# Nanobody design against an Mrr-like N-terminal domain

The target is the restriction system protein Mrr-like N-terminal domain-containing protein from Poribacteria bacterium.

Target sequence: MNQARLPTKAQLEDKIIEVLLKNRLKNGRDAYMSGPNIGRKIGTYRQPYNTRASDPLSRIHYDILRRLKNEGRVEHSERIGWRLTETEYNGLTLNE

Starting nanobody, numbered sequentially along the chain: QVQLQESGGGLVQAGGSLRLSCAASGNILLSLGAGWYRQAPGKEREFVAAIGFLGNTKYADSVKGRFTISRDNAKNTVYLQMNSLKPEDTAVYYCASLPTGYWGQGTQVTVSS

Modelled complex:
């Protein structure tokens, strides 16, 4: 079986941005989303019978989040989670 | 590799119309935002139009009322309808994803008088 059915990190990047953008629009500027909740929203979390440690797909979004953070597109608050930076949000909404 | 591909450029008489298209592949969601820029020979690249996540649009003053940006999220495609074209609209037109600015290769628009 080729890997055409598994998402790549590139295919998930904009999905993660979309999820965080919708979270901010619904819940306000100060709303964060936890890493596990991001995984659930983008569809990489496997919950019915999978052991957590054995499913590499459940963790792919953390590598992407770290890269987005290094690029200034998302930010992390320890023990709270992730949100878009103000710069990223303003660009996505044309609010410069 | 992710790529934006512009199409629809060409030669047109002043007063005419063209519709440009930009299709994205890979990790780019144009539903998050997209824009059109243009560059004439010897000039800096300038902003033409943008559409944001919420569907709001912005236009350069020089094209307001003549150009319309739109998008089809199901096709991951953004469009620029250019009406009442003038010779000063002659340029290479580039599509860009927002906010990080992945760019296409551009499509030439030439407006003859």
């Amino acid at each position: 079986m080729n890997q055409a059915r598994l998402p790549t990190k590139a295919q998930l990047e904009d999905k993660i941005i979309e999820v965080l953008l919708k979270n901010r629009l619904k819940n306000g500027r100060d709303a964060y989303m936890s890493g596990p909740n991001i995984g659930r929203k983008i569809g990489t979390y496997r919950q019915p019978y999978n052991t957590r440690a054995s499913d590499p797909l459940s963790r792919i979004h953390y590598d992407i989040l770290r890269r987005l953070k290094n690029e200034g597109r998302v930010e992390h608050s320890e023990r709270i989670g992730w949100r878009l930076t103000e710069t990223e949000y303003n660009g996505l909404t044309l609010n410069e | 590799q992710v790529q934006l591909q512009e199409s629809g450029g060409g030669l047109v008489q002043a007063g005419g119309s063209l519709r440009l298209s930009c299709a994205a592949s890979g990790n780019i969601l144009l539903s998050l935002g997209a824009g059109w820029y243009r560059q004439a020979p010897g000039k800096e690249r300038e902003f033409v139009a943008a559409i944001g996540f919420l569907g709001n649009t912005k236009y350069a003053d020089s094209v307001k009322g003549r150009f319309t940006i739109s998008r089809d999220n199901a096709k991951n495609t953004v469009y620029l309808q250019m009406n009442s074209l003038k010779p000063e609209d002659t340029a290479v037109y580039y599509c860009a994803s927002l906010p990080t600015g992945y760019w296409g290769q551009g499509t030439q628009v030439t407006v003859s008088s």

Every structure here, and every gain, loss or tie in binding, is computed rather than measured.

## L29I and G101K

In the binder's CDR1, Leu29 rests against target Asp14 and hydrogen-bonds to it through the backbone, while Gly101 in CDR3 has no lasting contact. Against the target, the L29I/G101K form is predicted to perform better than the starting design, and it becomes the parent for the next changes.

Ile29 keeps both interactions and also reaches target Lys15, whereas Lys101 finds no steady partner. Broader packing on this helix may help, but the two changes cannot be separated.

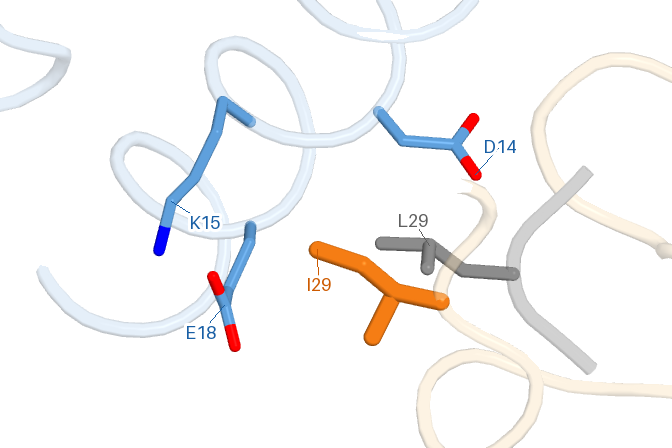
L29I beside target Asp14, Lys15 and Glu18, with the old side chain gray, the new one orange and target residues blue. Each close-up shows one of several predicted models, with close polar atoms joined by dashes; some don't hold up in repeat predictions, and the text doesn't count them.

## F53D

Binder Phe53 in CDR2 lies on target Leu21 and Leu25 and makes a backbone-to-backbone hydrogen bond with Leu92. The computed verdict on F53D is greatly reduced binding, so the parent stays.

The variant cannot be placed on the target with confidence. Aspartate probably covers the leucines poorly and is costly to strip of water beside them.

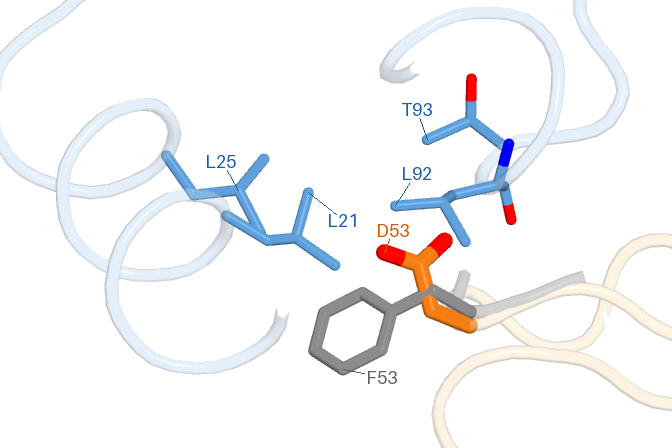
F53D laid onto the parent's pose, with target Leu21, Leu25, Leu92 and Thr93.

## L32V and A50V

Binder Leu32 in CDR1 sits against target Asp14 and Glu18, and Ala50 in CDR2 against target Leu94. In the prediction, L32V/A50V leaves the binder holding the target far less tightly, and both changes are dropped.

No reliable pose emerges. Valine may be too short at position 32, too bulky at position 50, or both.

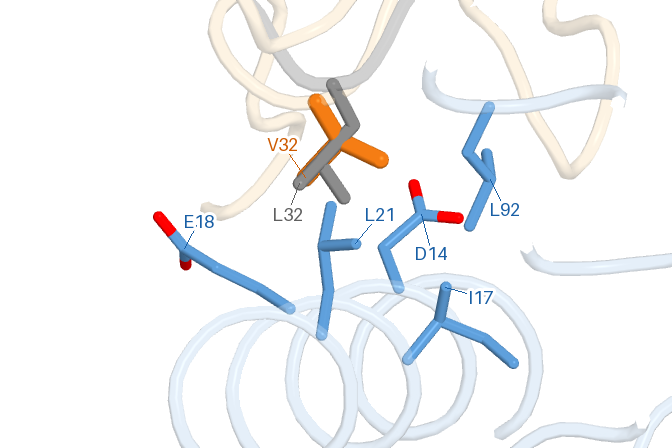
L32V with target Asp14, Ile17, Glu18, Leu21 and Leu92.

## G26L and N56F

Binder Gly26 in CDR1 only grazes target Gln11. Asn56 in CDR2 hydrogen-bonds to the backbone of target Thr93 and leans on Leu94. The G26L/N56F variant, set against the parent, is a weaker predicted binder and is set aside.

Leu26 gains packing on Gln11, and Phe56 still meets Leu94, but its ring cannot form the hydrogen bond. Binder Ile29 and Lys58 lose their bonds to target Asp14 and the Leu94 backbone, and Ala50 leaves Leu94. The added greasy surface apparently fails to repay these losses.

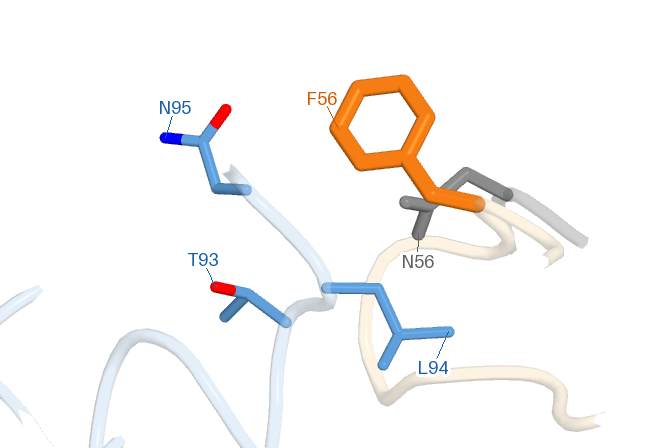
N56F with target Thr93, Leu94 and Asn95.

## L32F and I51F

These changes put rings in place of binder Leu32, which contacts target Asp14 and Glu18, and Ile51 in CDR2, which brushes target Leu94. The L32F/I51F variant is expected to bind less tightly than the parent, which is retained.

Both rings touch what their predecessors did, but binder Asn27 loses target Gln11, and Ile29 loses its backbone bond to Asp14. The extra bulk may nudge CDR1 out of position.

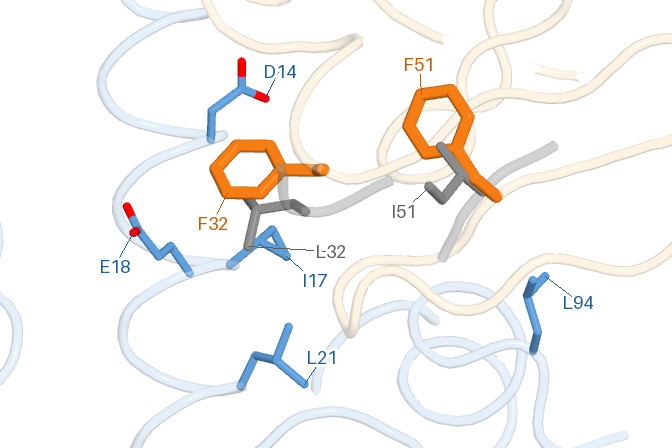
L32F and I51F with target Asp14, Ile17, Glu18, Leu21 and Leu94.

## T100L

Binder Thr100 in CDR3 makes only glancing contact with target Glu13, Asp14 and Arg73. Against the target, the T100L form is modelled to perform on a par with the parent and is not adopted.

Leu100 has no stable partner. Binder Lys101 gains a salt bridge to target Glu13 but comes near the like-charged Arg73, and Pro99 slips off target Leu92. These shifts may cancel out.

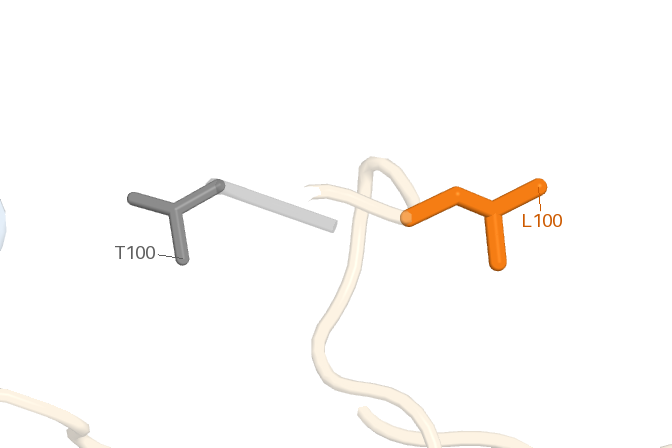
T100L with the old binder laid onto the new pose and no target residue near enough to draw.

## I51L

Binder Ile51, at the fringe of target Leu94, is exchanged for its isomer. The verdict on I51L is essentially unchanged predicted binding, and the parent keeps isoleucine.

Leu51 touches Leu94 just as lightly, so the branching of this side chain seems to matter little.

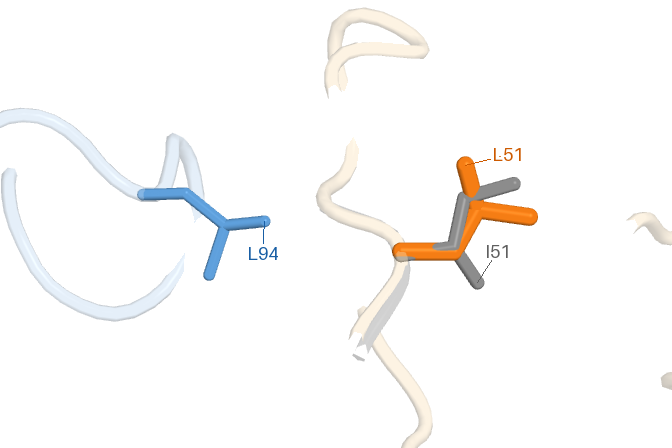
I51L with target Leu94.

## P99D

Binder Pro99 in CDR3 rests on target Leu92 and has a backbone hydrogen bond with Arg73. P99D probably leaves the binder gripping the target less tightly, according to the model, and is not kept.

Asp99 trades those contacts for a salt bridge with Arg73. Binder Leu98 now meets target Leu92 and Leu94, and Lys101 pairs with Glu13. Proline's nonpolar ring and restrained backbone may be worth more than exposed charge pairs, which must compete with water.

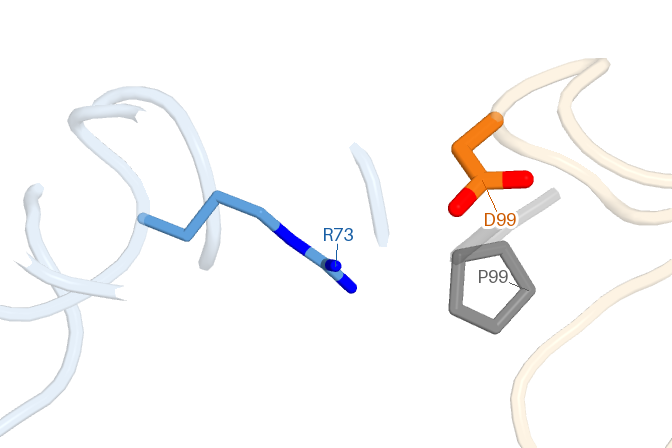
P99D with target Arg73, the old binder laid onto the new pose.

## G26Y and I28E

In CDR1, binder Gly26 skims target Gln11 and Ile28 skims Asp14. Set against the parent, the G26Y/I28E variant is computed to be an equivalent binder, so the parent stands.

Tyr26 spreads over target Ala10, Gln11 and Asp14 and hydrogen-bonds to Asp14, while Glu28 has no consistent contact. Binder Asn27 loses Gln11, and Ile29 loses its bond to Asp14. The loop appears to swap one hold for another.

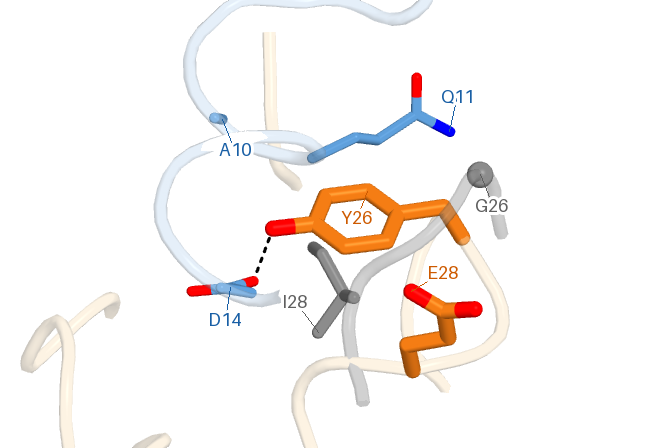
G26Y and I28E with target Ala10, Gln11 and Asp14.

## I28F

Binder Ile28, only just in reach of target Asp14, now changes alone. By prediction, the I28F variant should bind more tightly than the parent, and it takes over that role.

Phe28 lies across target Asp14, Lys15 and Glu18. Binder Asn27 moves from Gln11 to Asp14, Pro99 gains target Glu88, and Lys101 forms a salt bridge with Glu13. Charged side chains have nonpolar stems, and a broad ring covering them is a plausible source of the gain.

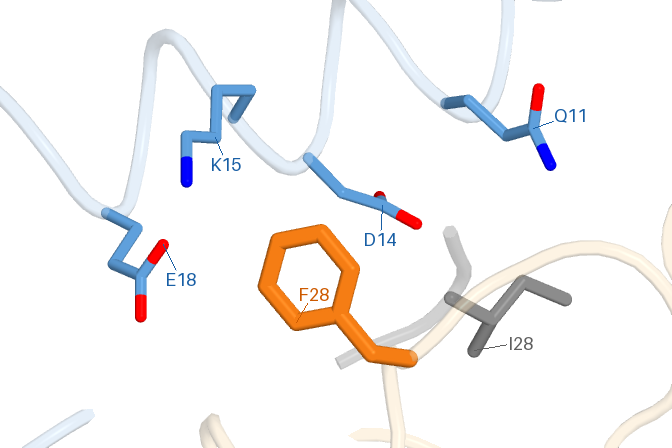
I28F with target Gln11, Asp14, Lys15 and Glu18.

## L32F and G52Y

Binder Leu32 now contacts target Asp14, Ile17 and Glu18, and Gly52 in CDR2 lightly touches target Leu92 and Leu94. Against the target, the L32F/G52Y form is predicted to perform far worse than the parent and is discarded.

The model finds no convincing pose. Phe32 still allowed one when paired with I51F, which casts suspicion on Tyr52 crowding a space suited to glycine, although the parent also differs here.

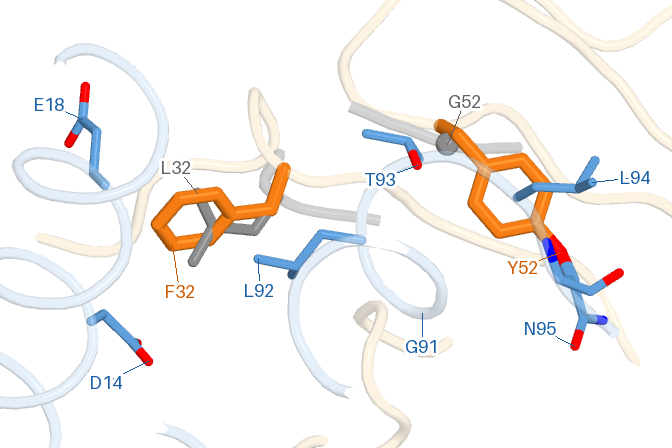
L32F and G52Y with target Asp14, Glu18 and the stretch from Gly91 to Asn95.

## G33A and F53Y

Binder Gly33 in CDR1 has no persistent contact. Phe53 covers target Leu21, Lys22 and Leu25, with its backbone bonded to that of Leu92. The modelled verdict on G33A/F53Y is improved binding, and this variant becomes the parent.

The methyl of Ala33 reaches target Leu92. Tyr53 keeps Leu21, Leu25 and the backbone bond, gives up Lys22, and both contacts and hydrogen-bonds to Glu18. Tyrosine suits a greasy patch with an acidic rim, but either change could account for the gain.

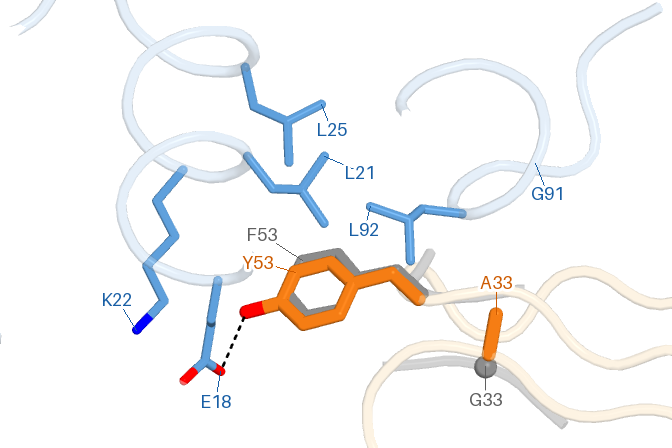
F53Y and G33A with target Glu18, Leu21, Lys22, Leu25, Gly91 and Leu92.

## G26A and L32M

Binder Gly26 passes close to target Thr8, Ala10 and Gln11, and Leu32 sits on Asp14, Ile17 and Glu18. The prediction is that G26A/L32M loosens the binder's hold, so neither change goes forward.

Met32 keeps the same partners, and Ala26 has no steady one. Binder Asn27 loses its packing on Ala10 and Asp14, and Phe28 loses a backbone bond to Asp14. CDR1 may depend on glycine's flexibility, leucine's shape, or both.

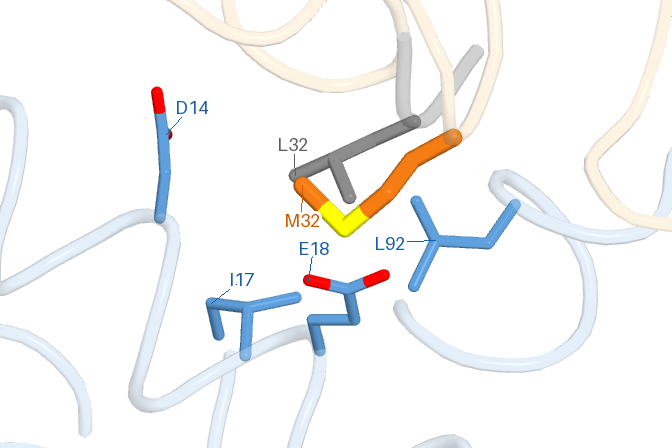
L32M with target Asp14, Ile17, Glu18 and Leu92.

## Y53M and N56D

Binder Tyr53 engages target Glu18, Leu21, Leu25 and the Leu92 backbone, while Asn56 bonds to the Thr93 backbone and touches Leu94. The Y53M/N56D variant, set against the parent, is a much weaker binder in the model and is dropped.

Its placement is too uncertain to read contacts from. Methionine lacks the ring and hydroxyl, and aspartate cannot donate a hydrogen bond as asparagine does, so either could be responsible.

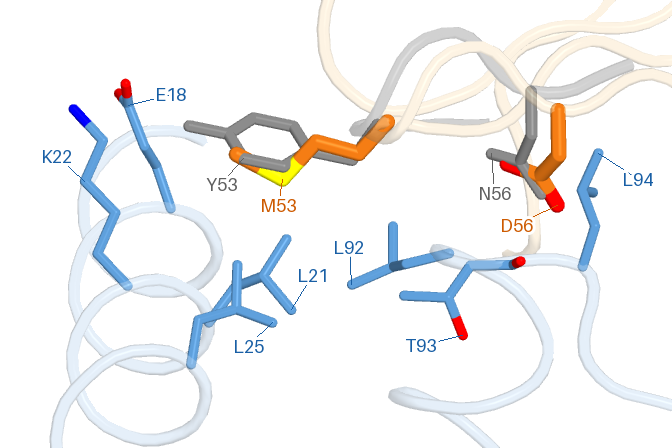
Y53M and N56D with target Glu18, Leu21, Lys22, Leu25, Leu92, Thr93 and Leu94.

## P99N

In this parent, binder Pro99 nestles against target Glu88, Gly91 and Leu92. The P99N variant is expected to bind less tightly than the parent, so proline stays.

Asn99 keeps Leu92 and makes a backbone bond with target Arg73, but loses Glu88 and Gly91. Binder Leu54 gains target Thr93, while Asn27 loses packing on Asp14, and Phe28 loses both its Asp14 bond and Lys15. As with P99D, the likely cost is proline's shape and rigidity, rather than charge alone.

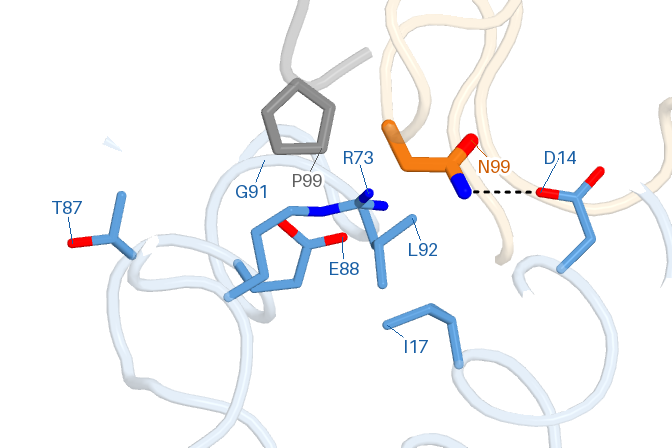
P99N with target Asp14, Ile17, Arg73, Thr87, Glu88, Gly91 and Leu92.

## T100G

Binder Thr100 has no regular contact with the target in this parent. The T100G form is predicted to perform about as well as the parent, which remains in place.

Gly100 makes no steady contact either. With leucine also neutral, this side chain appears to contribute little.

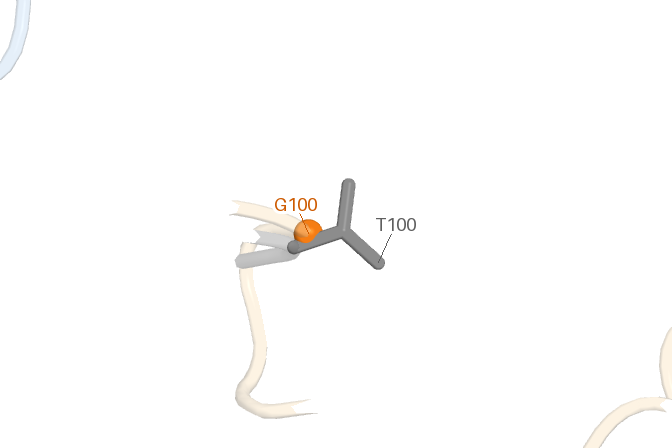
T100G, with no target residue close enough to be shown.

## G52L and N56T

Binder Gly52 just touches target Leu92 and Leu94, and Asn56 holds the Thr93 backbone and Leu94. The verdict on G52L/N56T is sharply reduced predicted binding, and the parent is kept.

Leu52 presses on target Thr93 and Leu94, while Thr56 loses steady contact. Binder Tyr53 gains target Lys22 and Leu98 gains Leu94, but Tyr53 loses its backbone bond to Leu92, Ala50 leaves Leu94, and Leu32 leaves Asp14. Leucine may wedge the backbones apart, though the missing asparagine could matter as much.

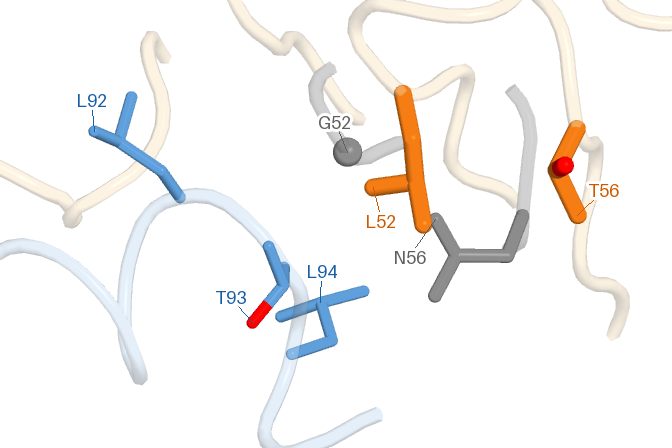
G52L and N56T with target Leu92, Thr93 and Leu94.

## The final design and what the target wants

The best design carries I28F, L29I, G33A, F53Y and G101K. It is predicted to bind far better than the start, with moderate confidence in the modelled interface.

Final sequence: QVQLQESGGGLVQAGGSLRLSCAASGNFILSLAAGWYRQAPGKEREFVAAIGYLGNTKYADSVKGRFTISRDNAKNTVYLQMNSLKPEDTAVYYCASLPTKYWGQGTQVTVSS

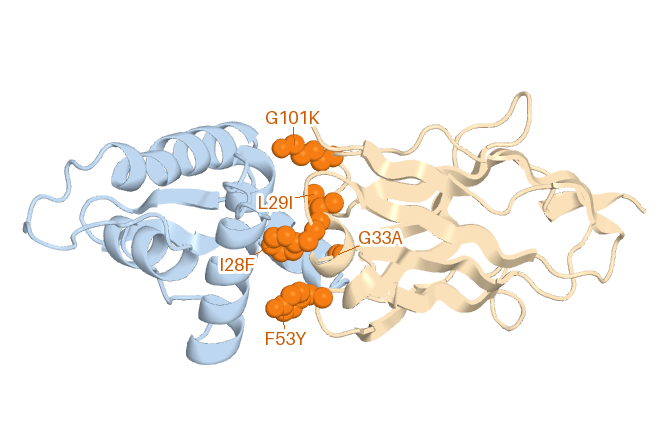
The final complex, with the target pale blue, the binder pale orange and side chains that differ from the start as orange spheres.

On the target helix around Asp14, the predictions favor nonpolar cover combined with hydrogen bonds. Binder Asn27 and the backbones of Phe28 and Ile29 bond to Asp14, and the ring at position 28 is the one gain traced to a single change. Leu32 spans target Asp14, Ile17 and Glu18. Every variant replacing it fares worse, though each also carries another change.

Over target Leu21 and Leu25, the predictions favor an aromatic residue at binder position 53, with tyrosine also reaching Glu18. Along target Leu92 to Leu94, they favor a close approach, with small residues at binder positions 33, 50 and 52 and hydrogen bonds from Tyr53, Asn56 and Lys58 to the target backbone. The preferences at positions 33, 50, 52 and 56 rest on paired changes. In CDR3, proline at position 99 is preferred to either polar replacement.

Binder position 100 tolerates both glycine and leucine, and position 51 accepts leucine. The value of Lys101 is unsettled, since it pairs with target Glu13 and Glu71 but lies near Arg67 and Arg73. The predictions argue against aspartate at position 53, bulk at position 52, and new packing bought at the cost of the existing backbone hydrogen bonds.